Designing a minibinder against dephospho-CoA kinase

The target, a putative dephospho-CoA kinase from Coprothermobacter: MGIGGWIGVGKSTICSFFKEELCADVLSLDSISHELYEVPEVSSALRNAFGTSVRSEIAMKLTEDPSLWEDLDNIFKPYLIKETLRRHQTSASSLRIIEGSLVLKLGLQEICNLVAWVTFHPLEEAIKRSSIRMGKPFSYSLSILQRQIETNIFDPSKVDVLLVGSSEKNSRKLYEELRTHLHL

The starting binder, 70 residues long: MTAAQVLIKAFDFIFDVPPLSDKEFIKEAWELIEKALSKFKENDDDDDDDDLDDFLEELADFAENYLENQ

In silico complex, binder last:
């Protein structure tokens, strides 16, 4: 199964319910990306492109020059796909979840029997909550959403289930809804 | 106005329409949103408010017609 969504919509919380209650193996694209900074081939490519392999220093450079995002994406994309596929293939779990905003853009839906996309109504509330959680201003989280739009991470033709959170429909309720679609 | 702000306003609009589990409604609505996002990326600032109003009206007309033809 694949679970995608915009910034701040509660994807990881839904996945935590699957992990805790159904023993799902959650393959988080964000977590794998963070681990890739420790891979020698990746850190070498980062030093060549940015003069540093330190994540926080790269983040500062991206704030100063947003055109560098393409260089970063090109470095990470092949390694992120390869490592995600490797973990998926070697997982002993009967329920494997690929989770992240990039699930569709990386073509990972091709190995998923079902793809869910998580959003929130109103979407601005999810962005506000993300800002509070990260300790960043609203404009920072809005810039992440802008980047997600510019890189075309959403394709409704590749989504089987749309999950819409709200103040009245929390991540627990979305998890229960998705279980119904999976017959679990 | 940025593409993110247009997306937020478009989502606020379409998620006020009944029931959002209809995949065909979402697919067709997204096509309209993508057109608008491309337009706002290339647009100058002088016409942004009028263009947004025109887009939201087009989206409302689409939603009304879709619901009438269910």

The target site combines a helical region, including Leu123, Glu124, Leu145 and Ile149, with strands bearing Thr119, Leu162 and Val164 and loops bearing Trp6, His121, Phe154 and Pro156. The binder meets it with its first two helices. All structures and effects on binding described here are computed predictions, not laboratory measurements. Mutations are always in the binder, and each variant is compared with the template, the best design so far.

1. What does A3K+A4G+I8L do to the first helix? Binder Ala3 and Ala4 make backbone hydrogen bonds to target Gln146, Ala4 also rests against Leu142 and Leu145, and Ile8 meets target Leu123, Glu124 and Leu145. Result: The variant is computed to be unfavorable. It has no reliable pose, so new contacts cannot be read. Glycine may loosen the helix, and leucine may fit differently from isoleucine.

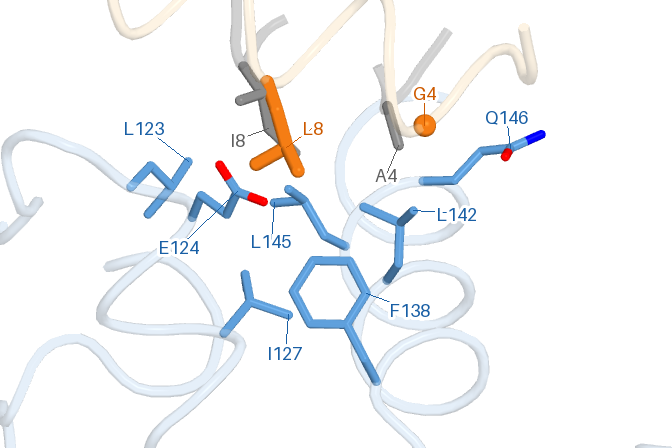
I8L and A4G near target Leu123, Leu145 and Gln146, with old side chains gray, new ones orange and target residues blue. These views use one predicted model apiece and draw its polar contacts as dashes; the text counts only contacts that most of the models share.

2. How does A4M+D12V+K41L fare? Binder Ala4 sits against target Leu142, Leu145 and Gln146, while Asp12 only grazes target His121, Pro122 and Leu123, and Lys41, on the second helix, grazes target Glu150. Result: These mutations are computed to be strongly unfavorable, with no dependable placement of the binder. Methionine may be too large for alanine's space, although the other two changes could contribute.

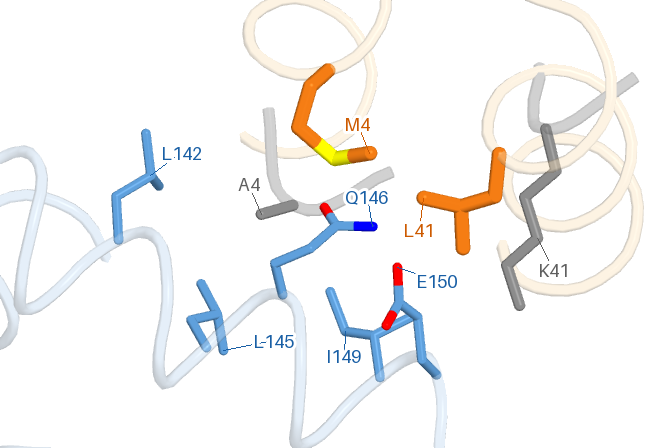
A4M and K41L, overlaid on the template's pose, near target Leu142, Gln146 and Glu150.

3. What follows from I8E+K27S? Binder Ile8 lies against target Leu123, Glu124 and Leu145, and Lys27, on the second helix, leans on target Pro156. Result: The pair is computed to be strongly unfavorable, and the binding geometry is uncertain. A likely cost is placing a negative charge among leucines and beside the already negative Glu124.

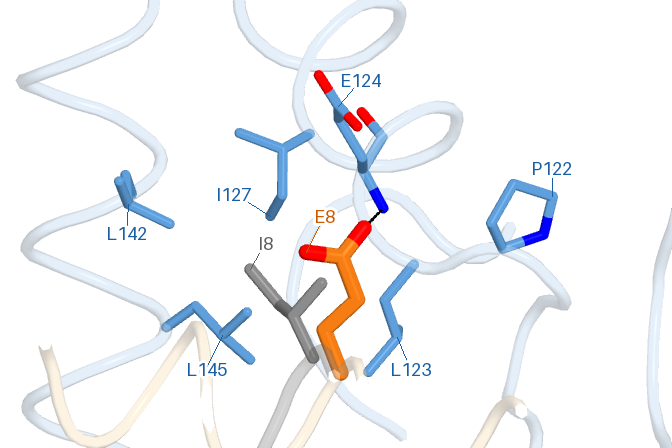
I8E beside target Leu123, Glu124 and Leu145.

4. What should we expect of A3I+F15H? Binder Ala3 has a backbone hydrogen bond to target Gln146, and Phe15, late in the first helix, covers target Thr119, His121, Leu162 and Val164. Result: The change is computed to be unfavorable. No trustworthy pose emerges, but the more polar histidine plausibly makes a poorer cover for the leucine and valine.

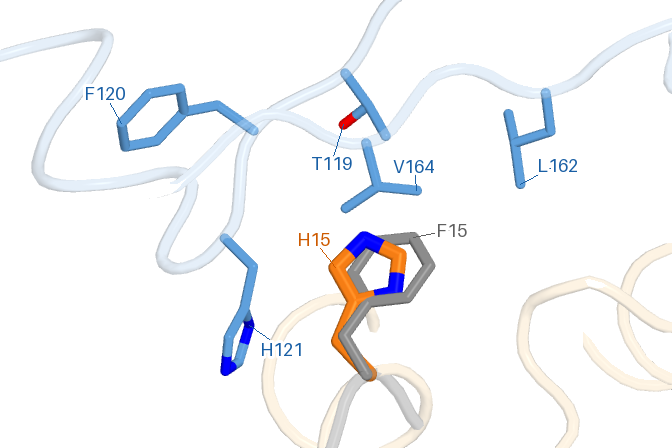
F15H facing target Thr119, His121, Leu162 and Val164.

5. Where does I8T+F15L+K27R lead? Binder Ile8 touches the target helices at Leu123 and Leu145, Phe15 the strand patch around Leu162, and Lys27 the loop at Pro156. Result: This combination is computed to be unfavorable, leaving the starting design as the template. Without a reliable complex, we can only infer a cause: threonine keeps isoleucine's branching but offers the leucines less nonpolar surface.

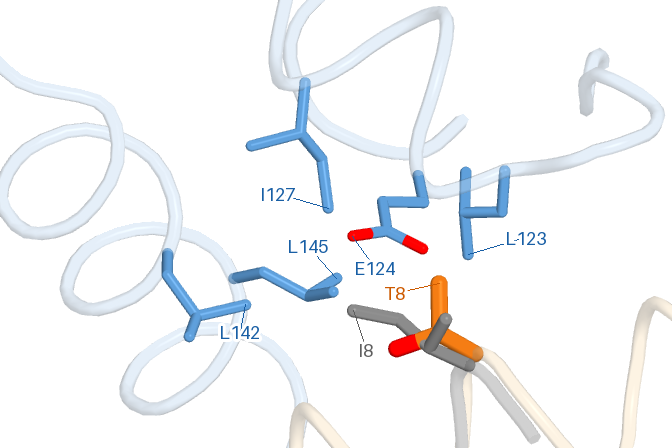
I8T among target Leu123, Ile127 and Leu145.

6. What happens with F11W+E64Q? Binder Phe11, in the first helix, contacts target Trp6 and Leu123, while Glu64, in the third, has no lasting contact with the target. Result: The variant is computed to be favorable and becomes the template. Trp11 keeps both partners, adds target Phe154 and Thr119, and hydrogen bonds to Thr119; binder Ala3 also gains target Ile149. The larger ring with its NH donor probably explains the gain, since Gln64 makes no steady contact, but neither mutation is tested alone.

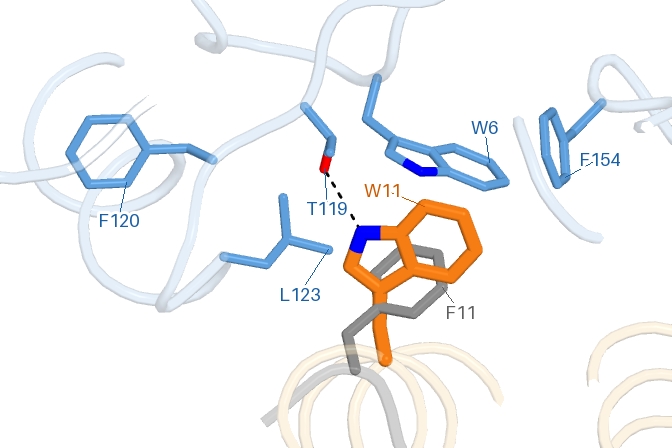
F11W among target Trp6, Thr119, Leu123 and Phe154.

7. How does the interface respond to W11L+D12V+W30V? Binder Trp11 and Trp30 both touch target Trp6 and Phe154, from different helices. Binder Asp12 now lies against target His121 and Pro122 and hydrogen bonds to the Leu123 backbone. Result: Together they are computed to be strongly unfavorable, and no convincing pose remains. Removing two large rings and two hydrogen-bonding contacts probably hollows out the center of the interface.

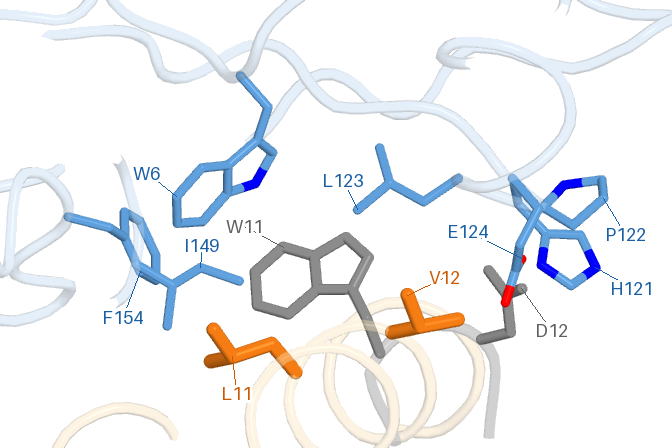
W11L and D12V near target Trp6, His121, Leu123 and Phe154.

8. What comes of A3I+D12N+K27I? Binder Ala3 meets target Gln146 and Ile149, Asp12 holds the target's Leu123 backbone, and Lys27 just brushes target Pro156 and Ser157. Result: The set is computed to be favorable, and all three mutations carry forward. Asn12 keeps the aspartate's contacts and adds a hydrogen bond to target Glu124. Ile3 rests on target Gln146, Ile149 and Glu150, Ile27 settles onto Pro156 and Ser157, and binder Lys23 gains a hydrogen bond to the Ser157 backbone. A neutral amide plausibly suits Glu124 better than another acid does, though the added packing may matter too.

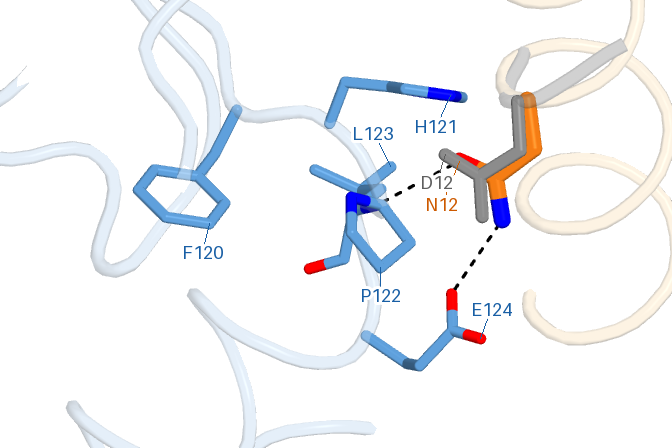
D12N beside target His121, Pro122, Leu123 and Glu124.

9. How should A4N+L7V+W30F turn out? Binder Ala4 fits against target Leu142, Leu145 and Gln146; Leu7 contacts target Trp6, Leu145 and Ile149; and Trp30 contacts target Trp6, Phe154 and Pro156. Result: The outcome is computed to be strongly unfavorable, with the binder's position unresolved. Asparagine may crowd position 4, while the shorter valine may fall short of Trp6.

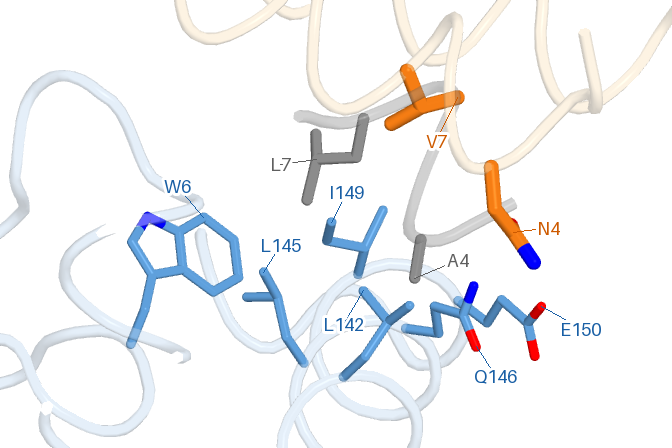
A4N and L7V near target Trp6, Leu142, Leu145 and Ile149.

10. What is the effect of I8V+D16L+E34H? Binder Ile8 now touches target Glu124, Ile127 and Leu145, Asp16 hydrogen bonds to target His121, and Glu34, on the second helix, skims target Asn152. Result: This variant is computed to be strongly unfavorable. Val8 retains only Glu124 and Leu16 has no steady partner, although His34 gains a hydrogen bond to Asn152. The lost packing and the lost His121 bond apparently outweigh that addition.

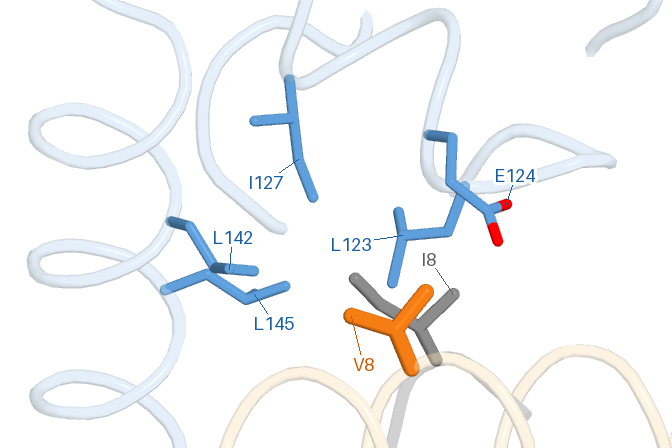
I8V facing target Glu124, Ile127 and Leu145.

11. What about I8G+F15Y? Binder Ile8 engages target Glu124, Ile127 and Leu145, and Phe15 lies over target Thr119, His121, Leu162 and Val164. Result: The two together are computed to be strongly unfavorable and yield no credible pose. Glycine removes the side chain and tends to destabilize helices, which could suffice; tyrosine's hydroxyl may also sit poorly on the strand patch.

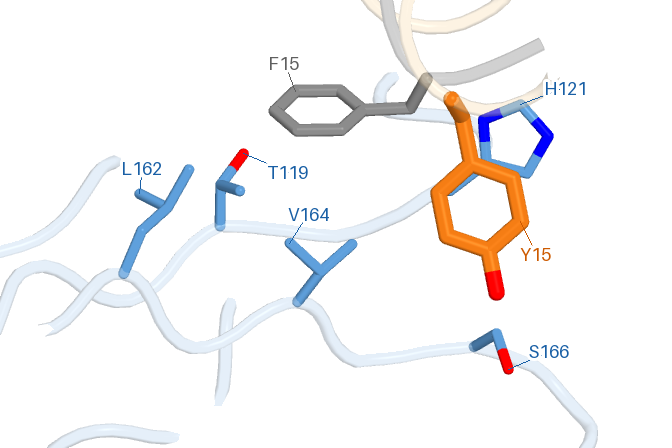
F15Y near target Thr119, His121, Leu162 and Val164.

12. How does L7F+F15I+W30Y compare? Binder Leu7 touches target Trp6, Leu145 and Ile149, Phe15 covers the strand patch and target His121, and Trp30 meets target Trp6, Phe154 and Pro156. Result: Computed to be favorable, this variant becomes the template. Phe7 contacts target Trp6, Leu123 and Ile149, Ile15 keeps all its partners except Leu162, and Tyr30 keeps Phe154 and Pro156. Binder Asn12 and Asp16 gain contacts with target His121, while Ile3 loses its packing. Perhaps the new ring beside Trp6 compensates for the smaller side chains at 15 and 30, but the contributions cannot be separated.

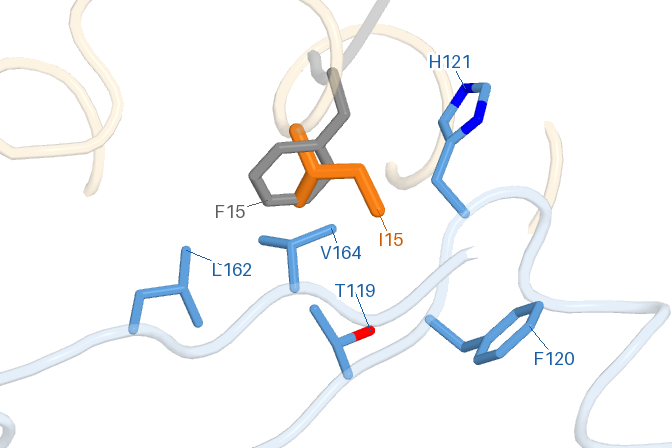
F15I facing target Thr119, His121, Leu162 and Val164.

13. What does F7Y+N12E bring? Binder Phe7 sits among target Trp6, Leu123 and Ile149, and Asn12 hydrogen bonds with target His121, Leu123 and Glu124. Result: The pair is computed to be strongly unfavorable, without a well-defined complex. Tyrosine may bury a hydroxyl among nonpolar groups, and glutamate, longer and negative, may disrupt the hydrogen bonds and repel Glu124.

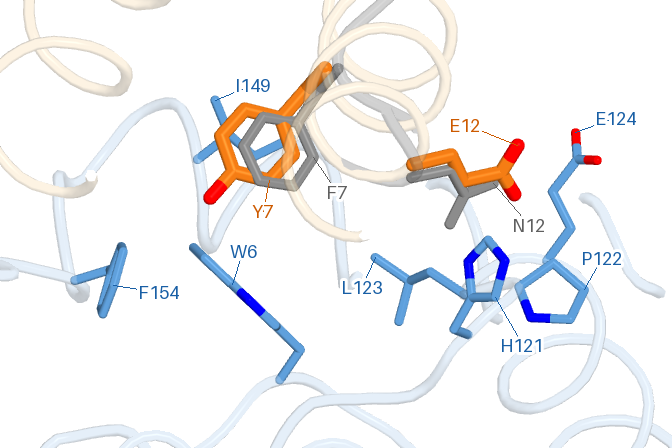
N12E and F7Y near target Trp6, His121, Leu123 and Glu124.

14. Which way does I26L+E34Q+D49E go? Binder Ile26 lightly touches target Phe154, Pro156 and Leu162, Glu34 skims target Asn152, and Asp49, in the third helix, has no steady partner. Result: The change is computed to be about neutral, so the template stays. Leu26 rests on Pro156, Gln34 hydrogen bonds to Asn152, binder Leu20 reaches target Leu162, and binder Lys23 forms a salt bridge with target Asp160. These peripheral contacts may be too exposed to add much.

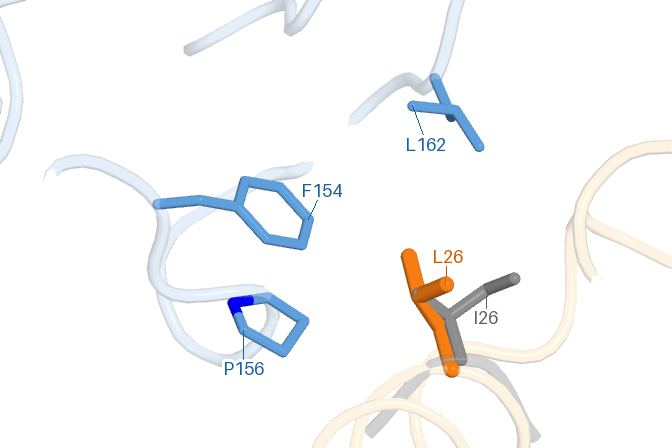
I26L beside target Phe154, Pro156 and Leu162.

15. What do we get from I3V+L20F? Binder Ile3 now only brushes target Gln146 and Ile149, and Leu20, in the loop between the first two helices, grazes target Leu162 and Val164. Result: Binding is computed to be essentially unchanged, and neither mutation is kept. Val3 remains marginal, Phe20 lies on Val164, and binder Ile26 gains target Pro156. Both mutated positions seem to tolerate some variation.

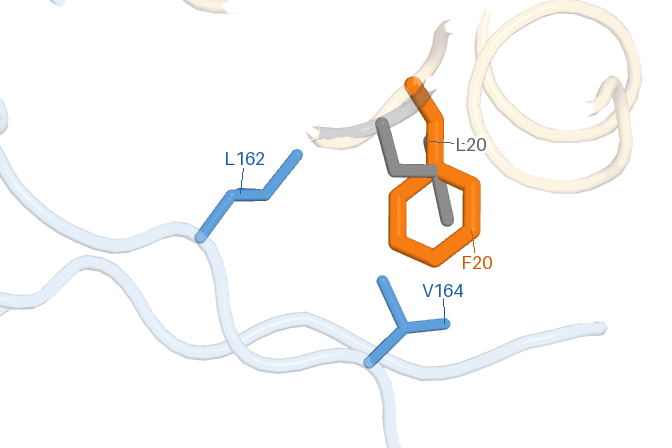
L20F near target Leu162 and Val164.

16. How does I3M+I26L+I27L perform? Binder Ile3 and Ile26 make only glancing contacts, whereas Ile27 sits on target Pro156 and Ser157. Result: The variant is computed to be unfavorable. Met3 reaches target Ile149, Leu26 meets Pro156, and Leu27 keeps both partners, so the contacts do not explain the decline.

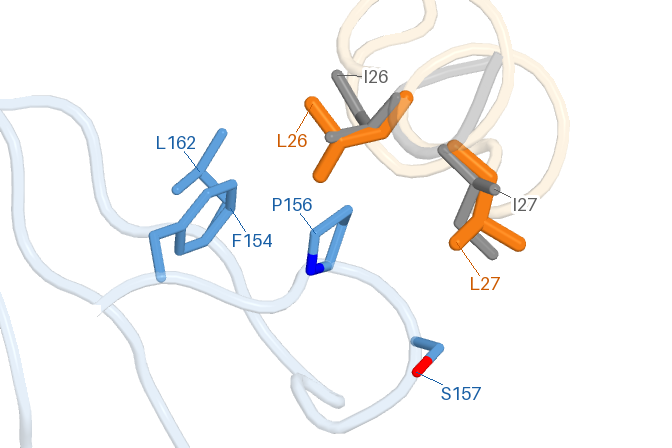
I27L and I26L beside target Phe154, Pro156 and Ser157.

17. What does Y30Q+E34D do on the second helix? Binder Tyr30 lies against target Phe154 and Pro156, and Glu34 hardly reaches target Asn152. Result: These mutations are computed to be unfavorable. Gln30 keeps both partners and Asp34 has no lasting contact, while binder Ile3 and Ile26 gain some packing. A flexible amide probably matches the phenylalanine and proline rings less well than an aromatic face does.

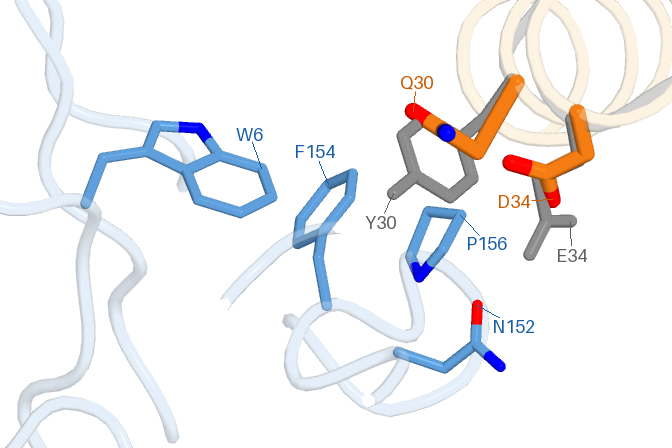
Y30Q and E34D near target Asn152, Phe154 and Pro156.

18. What should we predict for I3V+I8R+L37F? Binder Ile8 contacts target Glu124, Ile127 and Leu145, while Ile3 and second-helix Leu37 both graze target Ile149. Result: The combination is computed to be strongly unfavorable, with no reliable pose. Since I3V also appears in a neutral variant, suspicion falls on the other two. Arginine probably puts charge against nonpolar residues, despite the nearby Glu124, and Phe37 may add crowding.

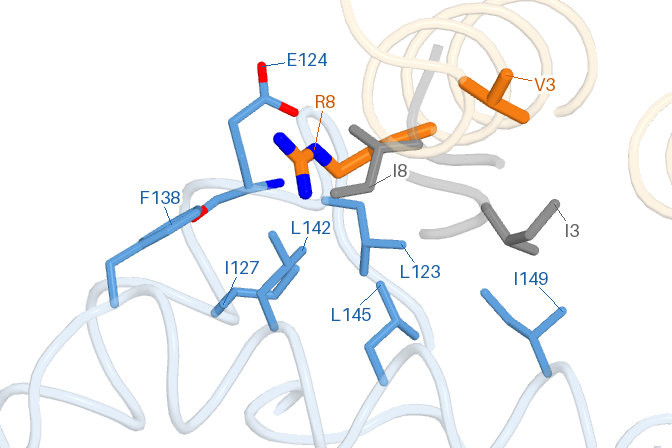
I8R and I3V, overlaid on the template's pose, near target Glu124, Ile127, Leu145 and Ile149.

The best design overall is variant 12: MTIAQVFIKAWNFIIDVPPLSDKEFIIEAYELIEKALSKFKENDDDDDDDDLDDFLEELADFAQNYLENQ

It carries A3I+L7F+F11W+D12N+F15I+K27I+W30Y+E64Q and is computed to be far more favorable than the start, with a confidently predicted interface.

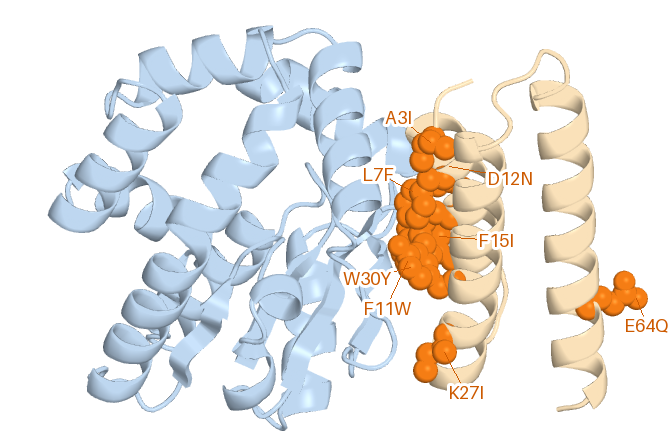
The final complex, with the target pale blue, the binder pale orange and side chains that differ from the start as orange spheres.

What, then, does this target want from a binder? Because every variant combines mutations, preferences at single positions are inferences. The predictions favor a first helix with a closely fitted nonpolar face: small Ala4 against target Leu142 and Gln146, Phe7 against target Trp6, Leu123 and Ile149, and Ile8 against target Ile127 and Leu145. Binder Trp11 joins broad packing to a hydrogen bond with target Thr119, and position 15 takes a hydrophobic residue, not necessarily aromatic, over target Val164. Alongside, binder Asn12 supplies a neutral amide for the target's Leu123 backbone and Glu124, and Asp16 meets target His121.

On the second helix, the predictions favor Tyr30 against target Phe154 and Pro156, Ile27 against target Pro156 and Ser157, and Lys23 bonding to the target backbone at Ser157 and Val159. They give little reward for extra contacts at the rim. They argue against glycine or larger residues at position 4, polar groups at 7 or 15, valine or glutamate at 12, loss of the rings at 11 and 30, and, most consistently, replacement of Ile8.